# Side-chain swaps in a minibinder against bacteriohemerythrin

Target, bacteriohemerythrin: MQRGSLKIEWDESLMTGNRIIDLQHKYLIDIINELAEAIEAGTAGSVISKIINLLKYYTLWHFEREEQCMERYKCPMAEQNKSAHGKFIETFESFQEEYRQSGGTEDIAMRMYTELTDWLVKHIKKIDMGIEPCIHSYESSKNGND

Starting minibinder: MEREMDEDEQFFKEFFPRRFYEMFEEVRKSSPDFEETLEEALEQFREFMEFMAKFFEDQRRRQ

Modelled complex:
């Protein structure tokens, strides 16, 4: 009954229109869904902790690439995005520490999964959707100067 | 603690390439104009692997 209900489905509502960013978002969702599958299967807490680390490091890299993109194209949401990323990482690390201190309880892993998915979907729809319009505006301005 | 960091690096090197390859094959099958996406995905994968290598190197230096 609960299988499948915990996974994020990739669909067009999550597409920013930027091919590179969309690939990175899709892979993030794949890792998140792998975490959900591992939790539902009753996988050992040490393995779940490693998946959480993978998710953290891929997220950090993705955030860095996204921030560099917004800086390159002088996007108006760049500061807001960087601030949101910083707060998310702090929250992520707090959950990760709580999970480690608990000895890897399933309840904490499920809370972490829920918080990560809620945050990611909202962030994509609210901030990341601005990336492609921003790039288009910048390139139109540059071409007009030529 | 040191052993746990080595285990994390080993797990990452084994897990992430396999999962990435699986996602990549799914995109290849479903995307009609995917060749440019393929090259970009491979480049991003290499960049991420380099990021992780630096991260693990930095952790070893702090010990």
């Amino acid at each position: 009954m609960q299988r499948g209900s915990l996974k994020i489905e990739w669909d067009e509502s999550l597409m920013t229109g930027n091919r590179i960013i969309d690939l990175q978002h899709k892979y993030l969702i794949d890792i998140i869904n792998e975490l959900a599958e591992a939790i539902e299967a009753g996988t050992a807490g040490s393995v779940i902790s490693k998946i959480i680390n993978l998710l953290k490091y891929y997220t950090l890299w993705h955030f860095e690439r996204e921030e560099q993109c917004m800086e390159r194209y002088k996007c108006p949401m760049a500061e807001q995005n960087k601030s949101a990323h910083g707060k998310f990482i702090e929250t992520f690390e707090s959950f990760q520490e709580e999970y480690r201190q608990s000895g890897g309880t399933e309840d904490i892993a499920m809370r972490m999964y829920t918080e990560l998915t809620d945050w990611l979907v909202k962030h994509i729809k609210k901030i990341d959707m601005g990336i492609e319009p921003c790039i288009h505006s910048y390139e139109s301005s540059k071409n007009g100067n030529d | 603690m040191e052993r746990e960091m080595d285990e994390d690096e080993q797990f990452f090197k084994e897990f992430f390439p396999r999962r990435f390859y699986e996602m990549f094959e799914e995109v290849r099958k479903s995307s009609p104009d995917f060749e440019e996406t393929l090259e970009e995905a491979l480049e991003q994968f290499r960049e991420f692997m380099e990021f992780m290598a630096k991260f693990f190197e930095d952790q070893r230096r702090r010990q």

All structures and binding effects described here are computed, and none has been measured.

## F16Y/R19M

In the starting design, binder Phe16 packs against target Tyr27, Leu54 and Tyr58, and its backbone hydrogen-bonds to Tyr27. Binder Arg19 also lies against Tyr27 and forms a salt bridge with target Glu34. With F16Y/R19M, predicted binding is essentially unchanged, and the starting sequence remains the working design. The candidate cannot be placed reliably on the target, so the effects of the added hydroxyl and the lost charge are unresolved.

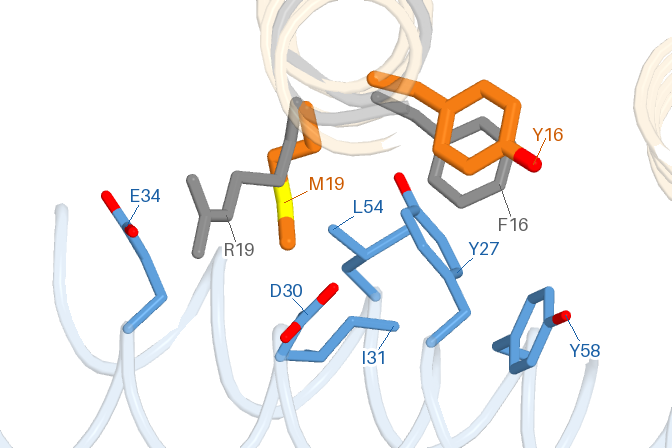
F16Y/R19M with old side chains in gray, new ones in orange and target residues in blue, including Tyr27, Glu34, Leu54 and Tyr58. In every panel, a dashed line is a polar contact in that particular model; the text counts only contacts that most of the models share.

## Q44K

Gln44, on the binder's second helix, touches target Ile20 and Trp61 and hydrogen-bonds to target Gln24. Replacing it with lysine is predicted to impair binding, and the swap is dropped. No dependable pose emerges, but a positive charge may be poorly accommodated among these largely nonpolar neighbours.

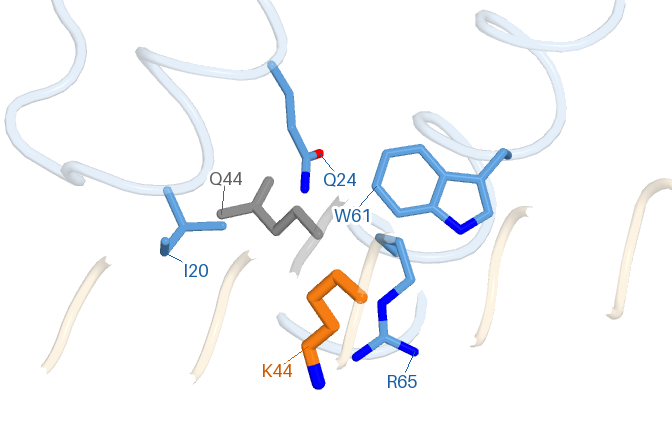
Q44K with target Ile20, Gln24, Trp61 and Arg65.

## E40I/F48L

Binder Glu40 rests on target Ile20, while binder Phe48 sits among target Leu54, Tyr57, Tyr58 and Trp61. The modelled interaction is about as strong after both swaps as before, and neither is kept. The binding geometry is uncertain, leaving open whether one swap offsets the other.

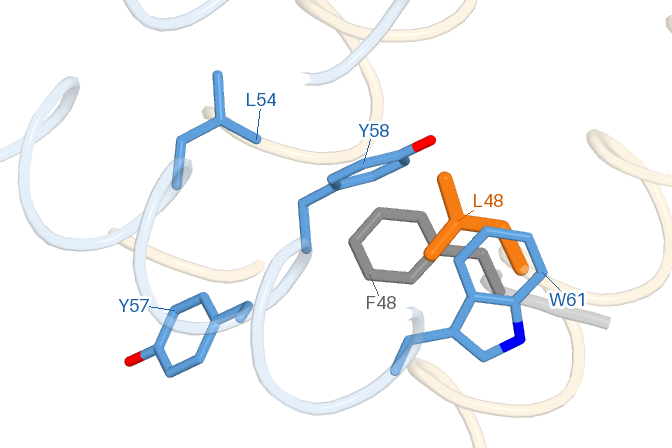
F48L with target Leu54, Tyr57, Tyr58 and Trp61.

## E47L

Glu47 of the binder's second helix lies against target Trp61 and pairs with target Arg65. Leucine here makes no appreciable difference to predicted binding and is not adopted. Although the new contacts cannot be assigned, the result suggests that the salt bridge is dispensable in this design.

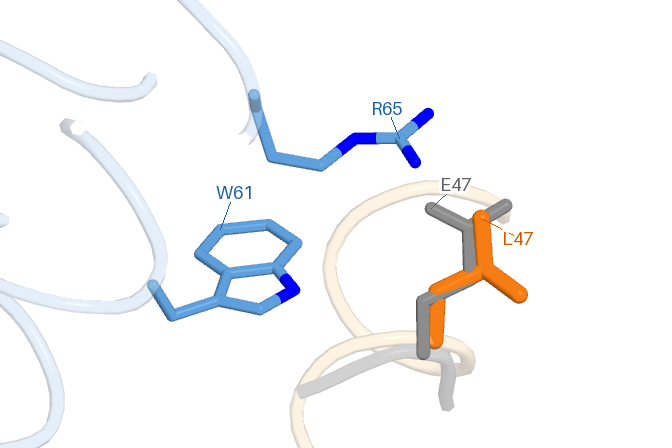
E47L with target Trp61 and Arg65.

## V27P

Binder Val27, late in the first helix, touches target Lys26. With proline in its place, predicted binding holds level, so the working design keeps valine. Pro27 has no persistent target contact, while binder Phe12 picks up target Asn53 and Tyr57 and binder Glu40 reaches target Arg19. These small rearrangements appear to bring no net benefit.

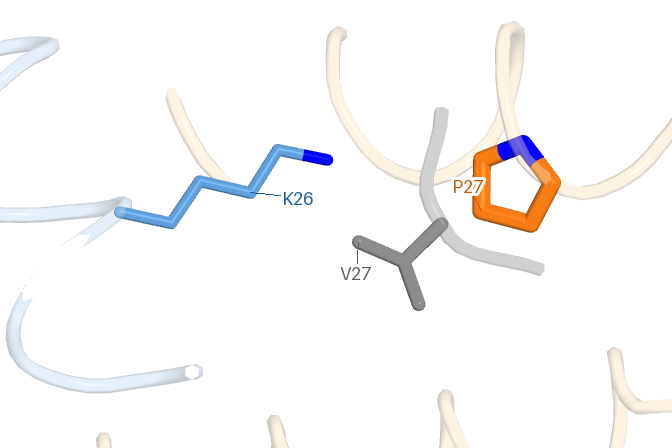
V27P with target Lys26.

## E47L/M52A

This candidate pairs leucine at binder Glu47, the partner of target Trp61 and Arg65, with alanine at binder Met52, which packs against target Tyr57. The modelled interaction gets weaker, and the pair is discarded. The pose is unreliable. Because E47L alone was neutral, the loss probably comes from shortening Met52, alone or in combination, which would leave less nonpolar surface against Tyr57.

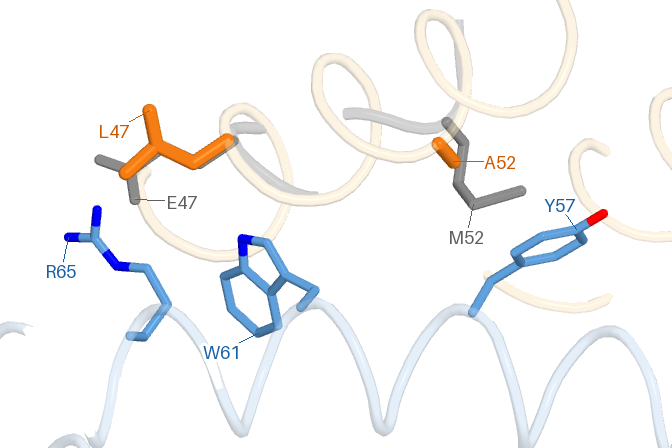
E47L/M52A with target Tyr57, Trp61 and Arg65.

## E7Q/F48Q

Binder Glu7 only grazes target Lys50, whereas binder Phe48 engages target Leu54, Tyr57, Tyr58 and Trp61. Converting both to glutamine leaves predicted binding much as it was, and the working design stands. With no well-defined pose, the contacts cannot explain why a polar residue is tolerated on this aromatic patch.

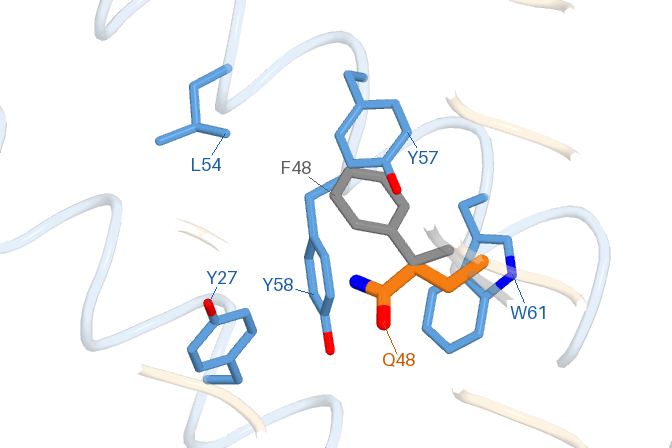
F48Q with target Tyr27, Leu54, Tyr57, Tyr58 and Trp61.

## P17A

Pro17 lies within the binder's first helix and has no lasting contact with the target. Alanine at this position is predicted to improve binding, and the candidate becomes the working design.

Ala17 also stays clear of the target, but contacts appear earlier in the helix. Binder Glu7 forms a salt bridge with target Lys50, binder Phe11 packs against target Ile51, and binder Phe12 meets target Asn53. Proline lacks the amide hydrogen needed for regular helical hydrogen bonding, so its removal plausibly lets the helix seat better.

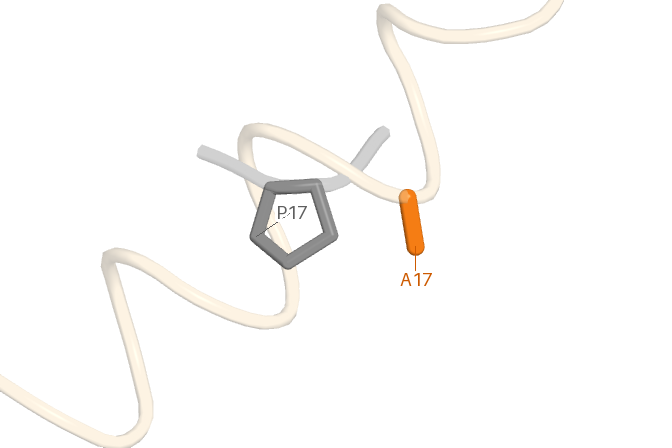
P17A with the old binder overlaid on the new pose and no target residue near enough to be drawn.

## D8E/F11H

In the working design, binder Asp8 hydrogen-bonds to target Asn53, and binder Phe11 lies against target Lys50 and Ile51. Predicted binding is weaker with D8E/F11H, which is set aside. The model does not settle on a pose. A longer acid might miss Asn53, and histidine is a more polar partner for Ile51, but the two effects cannot be separated.

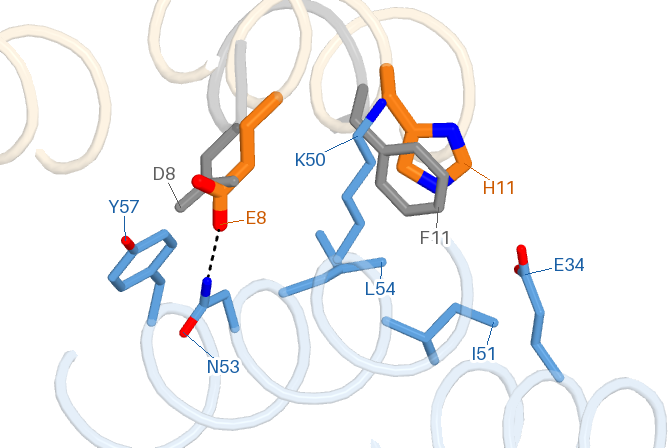
D8E/F11H with nearby target residues, including Lys50, Ile51 and Asn53.

## F12W/F48L/F56R

Binder Phe12 contacts target Asn53, Leu54 and Tyr57, and binder Phe48 shares Leu54 and Tyr57 while also reaching Tyr58 and Trp61. Binder Phe56 makes no consistent target contact. Together, the swaps weaken the modelled interaction and are not retained. No trustworthy pose is available. Reshaping both residues that cover Leu54 and Tyr57 could disturb the packing, although the new arginine may also contribute.

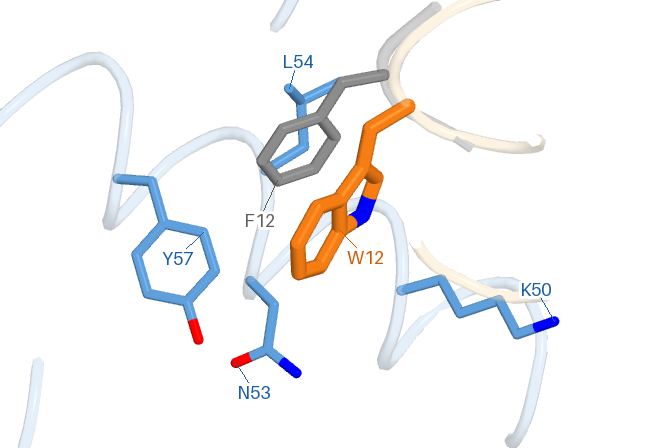
F12W with target Lys50, Asn53, Leu54 and Tyr57.

## F51W/F55V

On the binder's second helix, Phe51 packs against target Leu60 and Trp61, and Phe55 against target Tyr57. The modelled interaction gets stronger with F51W/F55V, and both swaps enter the working design.

Trp51 keeps the old contacts, extends to Tyr57 and hydrogen-bonds to target Glu64, while Val55 still touches Tyr57. Binder Gln59 gains a hydrogen bond to Tyr57, and binder Glu26 loses its salt bridge with target Lys26. An indole offers both a broad nonpolar face and an NH donor, which should suit an aromatic patch bordered by an acid. Neither swap is tested alone, however, so the gain belongs to the pair.

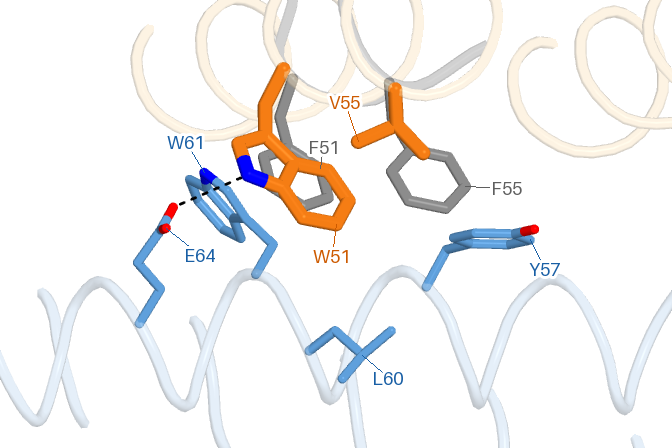
F51W/F55V with target Tyr57, Leu60, Trp61 and Glu64.

## V27A

Binder Val27 has no stable target contact in the current working design. Trimming it to alanine neither strengthens nor weakens predicted binding noticeably, and valine stays. Ala27 is likewise out of contact. Together with the proline result, this suggests that the side chain here matters little at this stage.

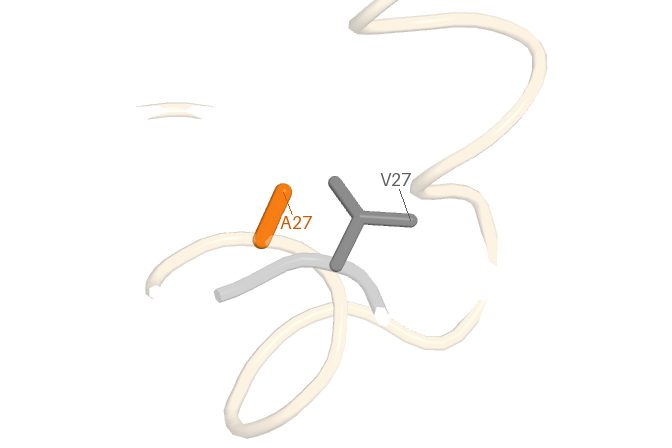
V27A, with no target residue close enough to be shown.

## F12L/F48L

This candidate places leucine at binder Phe12, which touches target Asn53, Leu54 and Tyr57, and at binder Phe48, which touches target Leu54, Tyr57, Tyr58 and Trp61. The combination is predicted to impair binding and is not carried forward.

Leu12 loses Asn53, and Leu48 retains only Tyr58 and Trp61. The smaller side chains probably cover this surface less completely. Phe48 cannot be singled out, since earlier candidates replaced it without a net penalty, albeit in a different background. Both candidates that also altered Phe12 have weaker predicted binding.

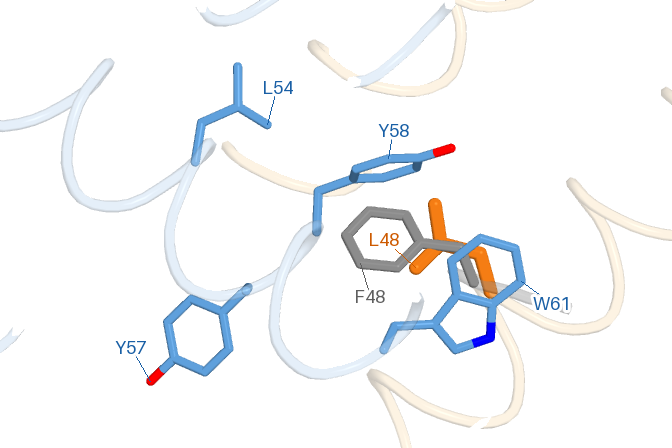
F48L with target Leu54, Tyr57, Tyr58 and Trp61.

## Q44V

Binder Gln44 still contacts target Ile20 and Trp61 and hydrogen-bonds to target Gln24. Predicted binding is stronger with valine, which joins the working design.

Val44 gives up the hydrogen bond and packs against target Gln24, Tyr27 and Trp61. Nearby, binder Ala41 gains a backbone hydrogen bond to Tyr27. A compact nonpolar group seems to fit these aromatic neighbours better than glutamine, a reading consistent with the predicted penalty for the long, charged lysine.

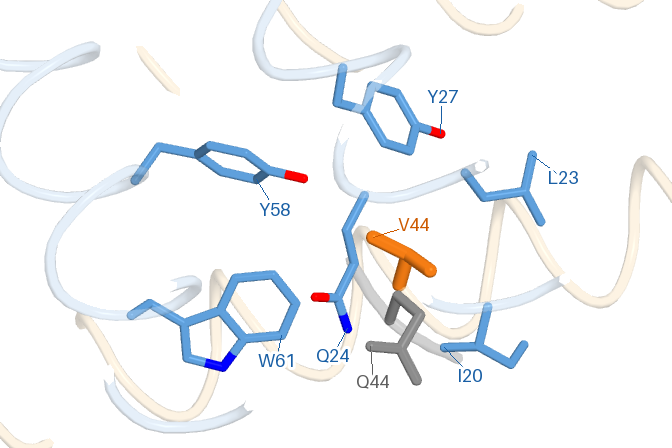
Q44V with surrounding target residues, including Ile20, Gln24, Tyr27 and Trp61.

## E47D

E47D shortens the binder acid that lies against target Trp61 and pairs with target Arg65. The modelled interaction barely changes, and glutamate is retained. Asp47 preserves both contacts, though the hydrogen bond from the backbone of binder Ala41 to target Tyr27 disappears. Since leucine alone was also neutral, position 47 appears fairly permissive.

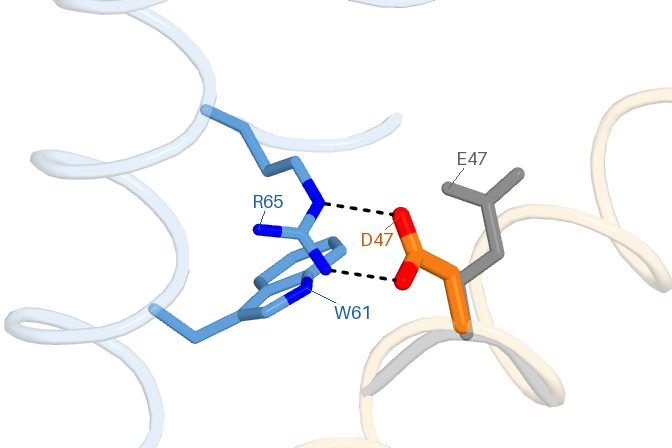
E47D with target Trp61 and Arg65.

## M1S/E36L

The binder's N-terminal Met1 makes no sustained target contact, and Glu36, in the loop between its helices, merely brushes target Arg19. M1S/E36L is predicted to improve binding and becomes the working design.

Ser1 remains free, while Leu36 packs against target Leu23. Binder Met23 now meets target Asp30, and binder Val27 meets target Trp10. In exchange, binder Phe15 leaves Asp30, binder Phe16 and Arg19 leave target Tyr27, and binder Glu26 comes near the like-charged Asp30. The nonpolar contact from the loop is a plausible source of the gain, but E36L is not tested separately.

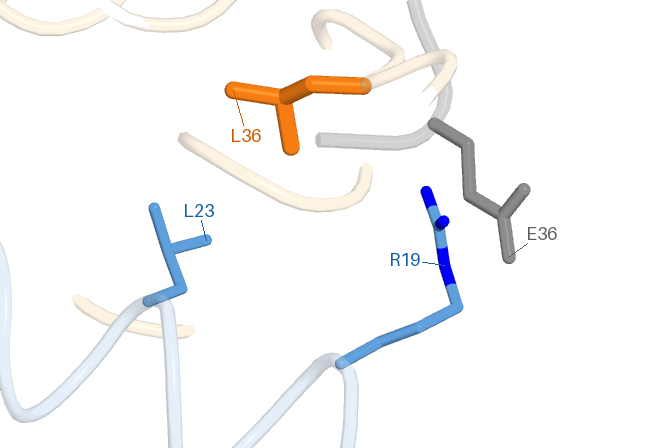
E36L with target Arg19 and Leu23, the old binder being overlaid on the new pose.

## F45A/M49L/D58E

Binder Phe45 packs against target Tyr27, whereas binder Met49 and Asp58, also on the second helix, have no regular target partner. With all three swaps the modelled interaction strengthens, and they are carried forward.

Ala45 only skims Tyr27, and Leu49 and Glu58 remain out of contact. Binder Phe16 returns to Tyr27 while leaving target Leu54, binder Phe34 packs against target Trp10, and binder Gln59 again hydrogen-bonds to target Tyr57. Removing the ring at position 45 may make room for Phe16, although changes in the binder's own packing could matter as much.

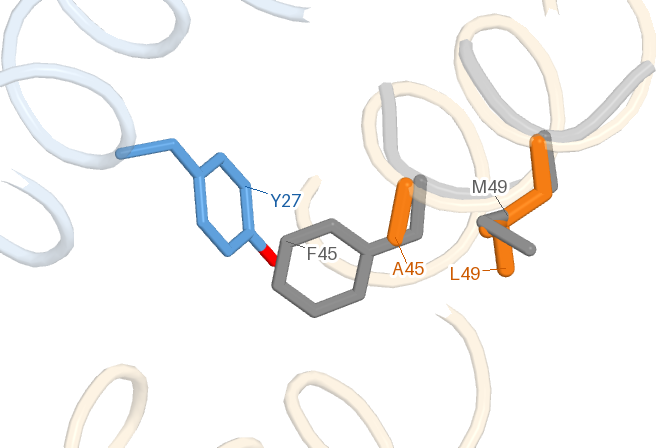
F45A/M49L with target Tyr27.

## The resulting design

The best design overall combines P17A, F51W/F55V, Q44V, M1S/E36L and F45A/M49L/D58E. Its predicted binding is far stronger than that of the starting design, and its interface is modelled with confidence.

Final minibinder: SEREMDEDEQFFKEFFARRFYEMFEEVRKSSPDFELTLEEALEVAREFLEWMAKVFEEQRRRQ

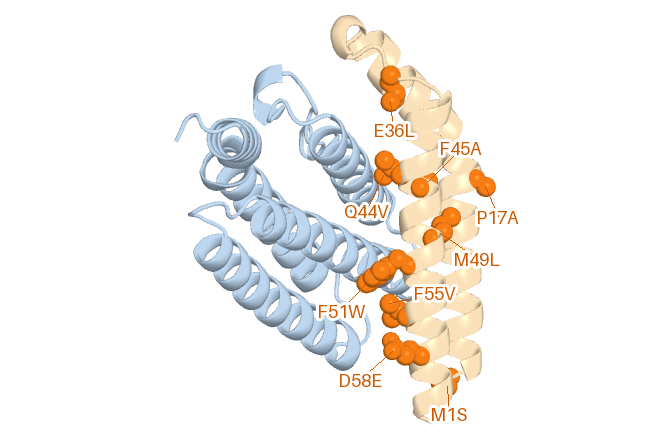
The final complex, with the target in pale blue, the binder in pale orange and side chains that differ from the start as orange spheres.

## What the predictions favor

The predictions favor broad nonpolar coverage of target Tyr27, Leu54, Tyr57, Tyr58 and Trp61. Phenylalanines at binder positions 12, 15, 16 and 48 supply much of it, flanked by Phe11 on target Ile51 and Phe56 on target Tyr57. Position 44 is best served by a small hydrophobic residue such as valine. Tryptophan at 51, introduced with valine at 55, combines aromatic packing with a hydrogen bond to target Glu64. In the binder's loop, Leu36 covers target Leu23, and Phe34 lies against target Trp10, Met15, Arg19 and Asp22.

Complementary charges border this core in the final model. Binder Glu7 and Asp8 pair with target Lys50, binder Arg18 with target Glu34, binder Glu26 with target Lys26, and binder Glu40 with target Arg19. Their individual contributions are not established, and binder position 47 tolerates losing its charge.

The predictions disfavor proline at binder position 17, lysine at 44, and the combinations D8E/F11H, E47L/M52A, F12L/F48L and F12W/F48L/F56R. Overall, they favor a first helix free of proline, aromatic side chains along the target's nonpolar face, and small residues at positions 44 and perhaps 45 beside target Tyr27.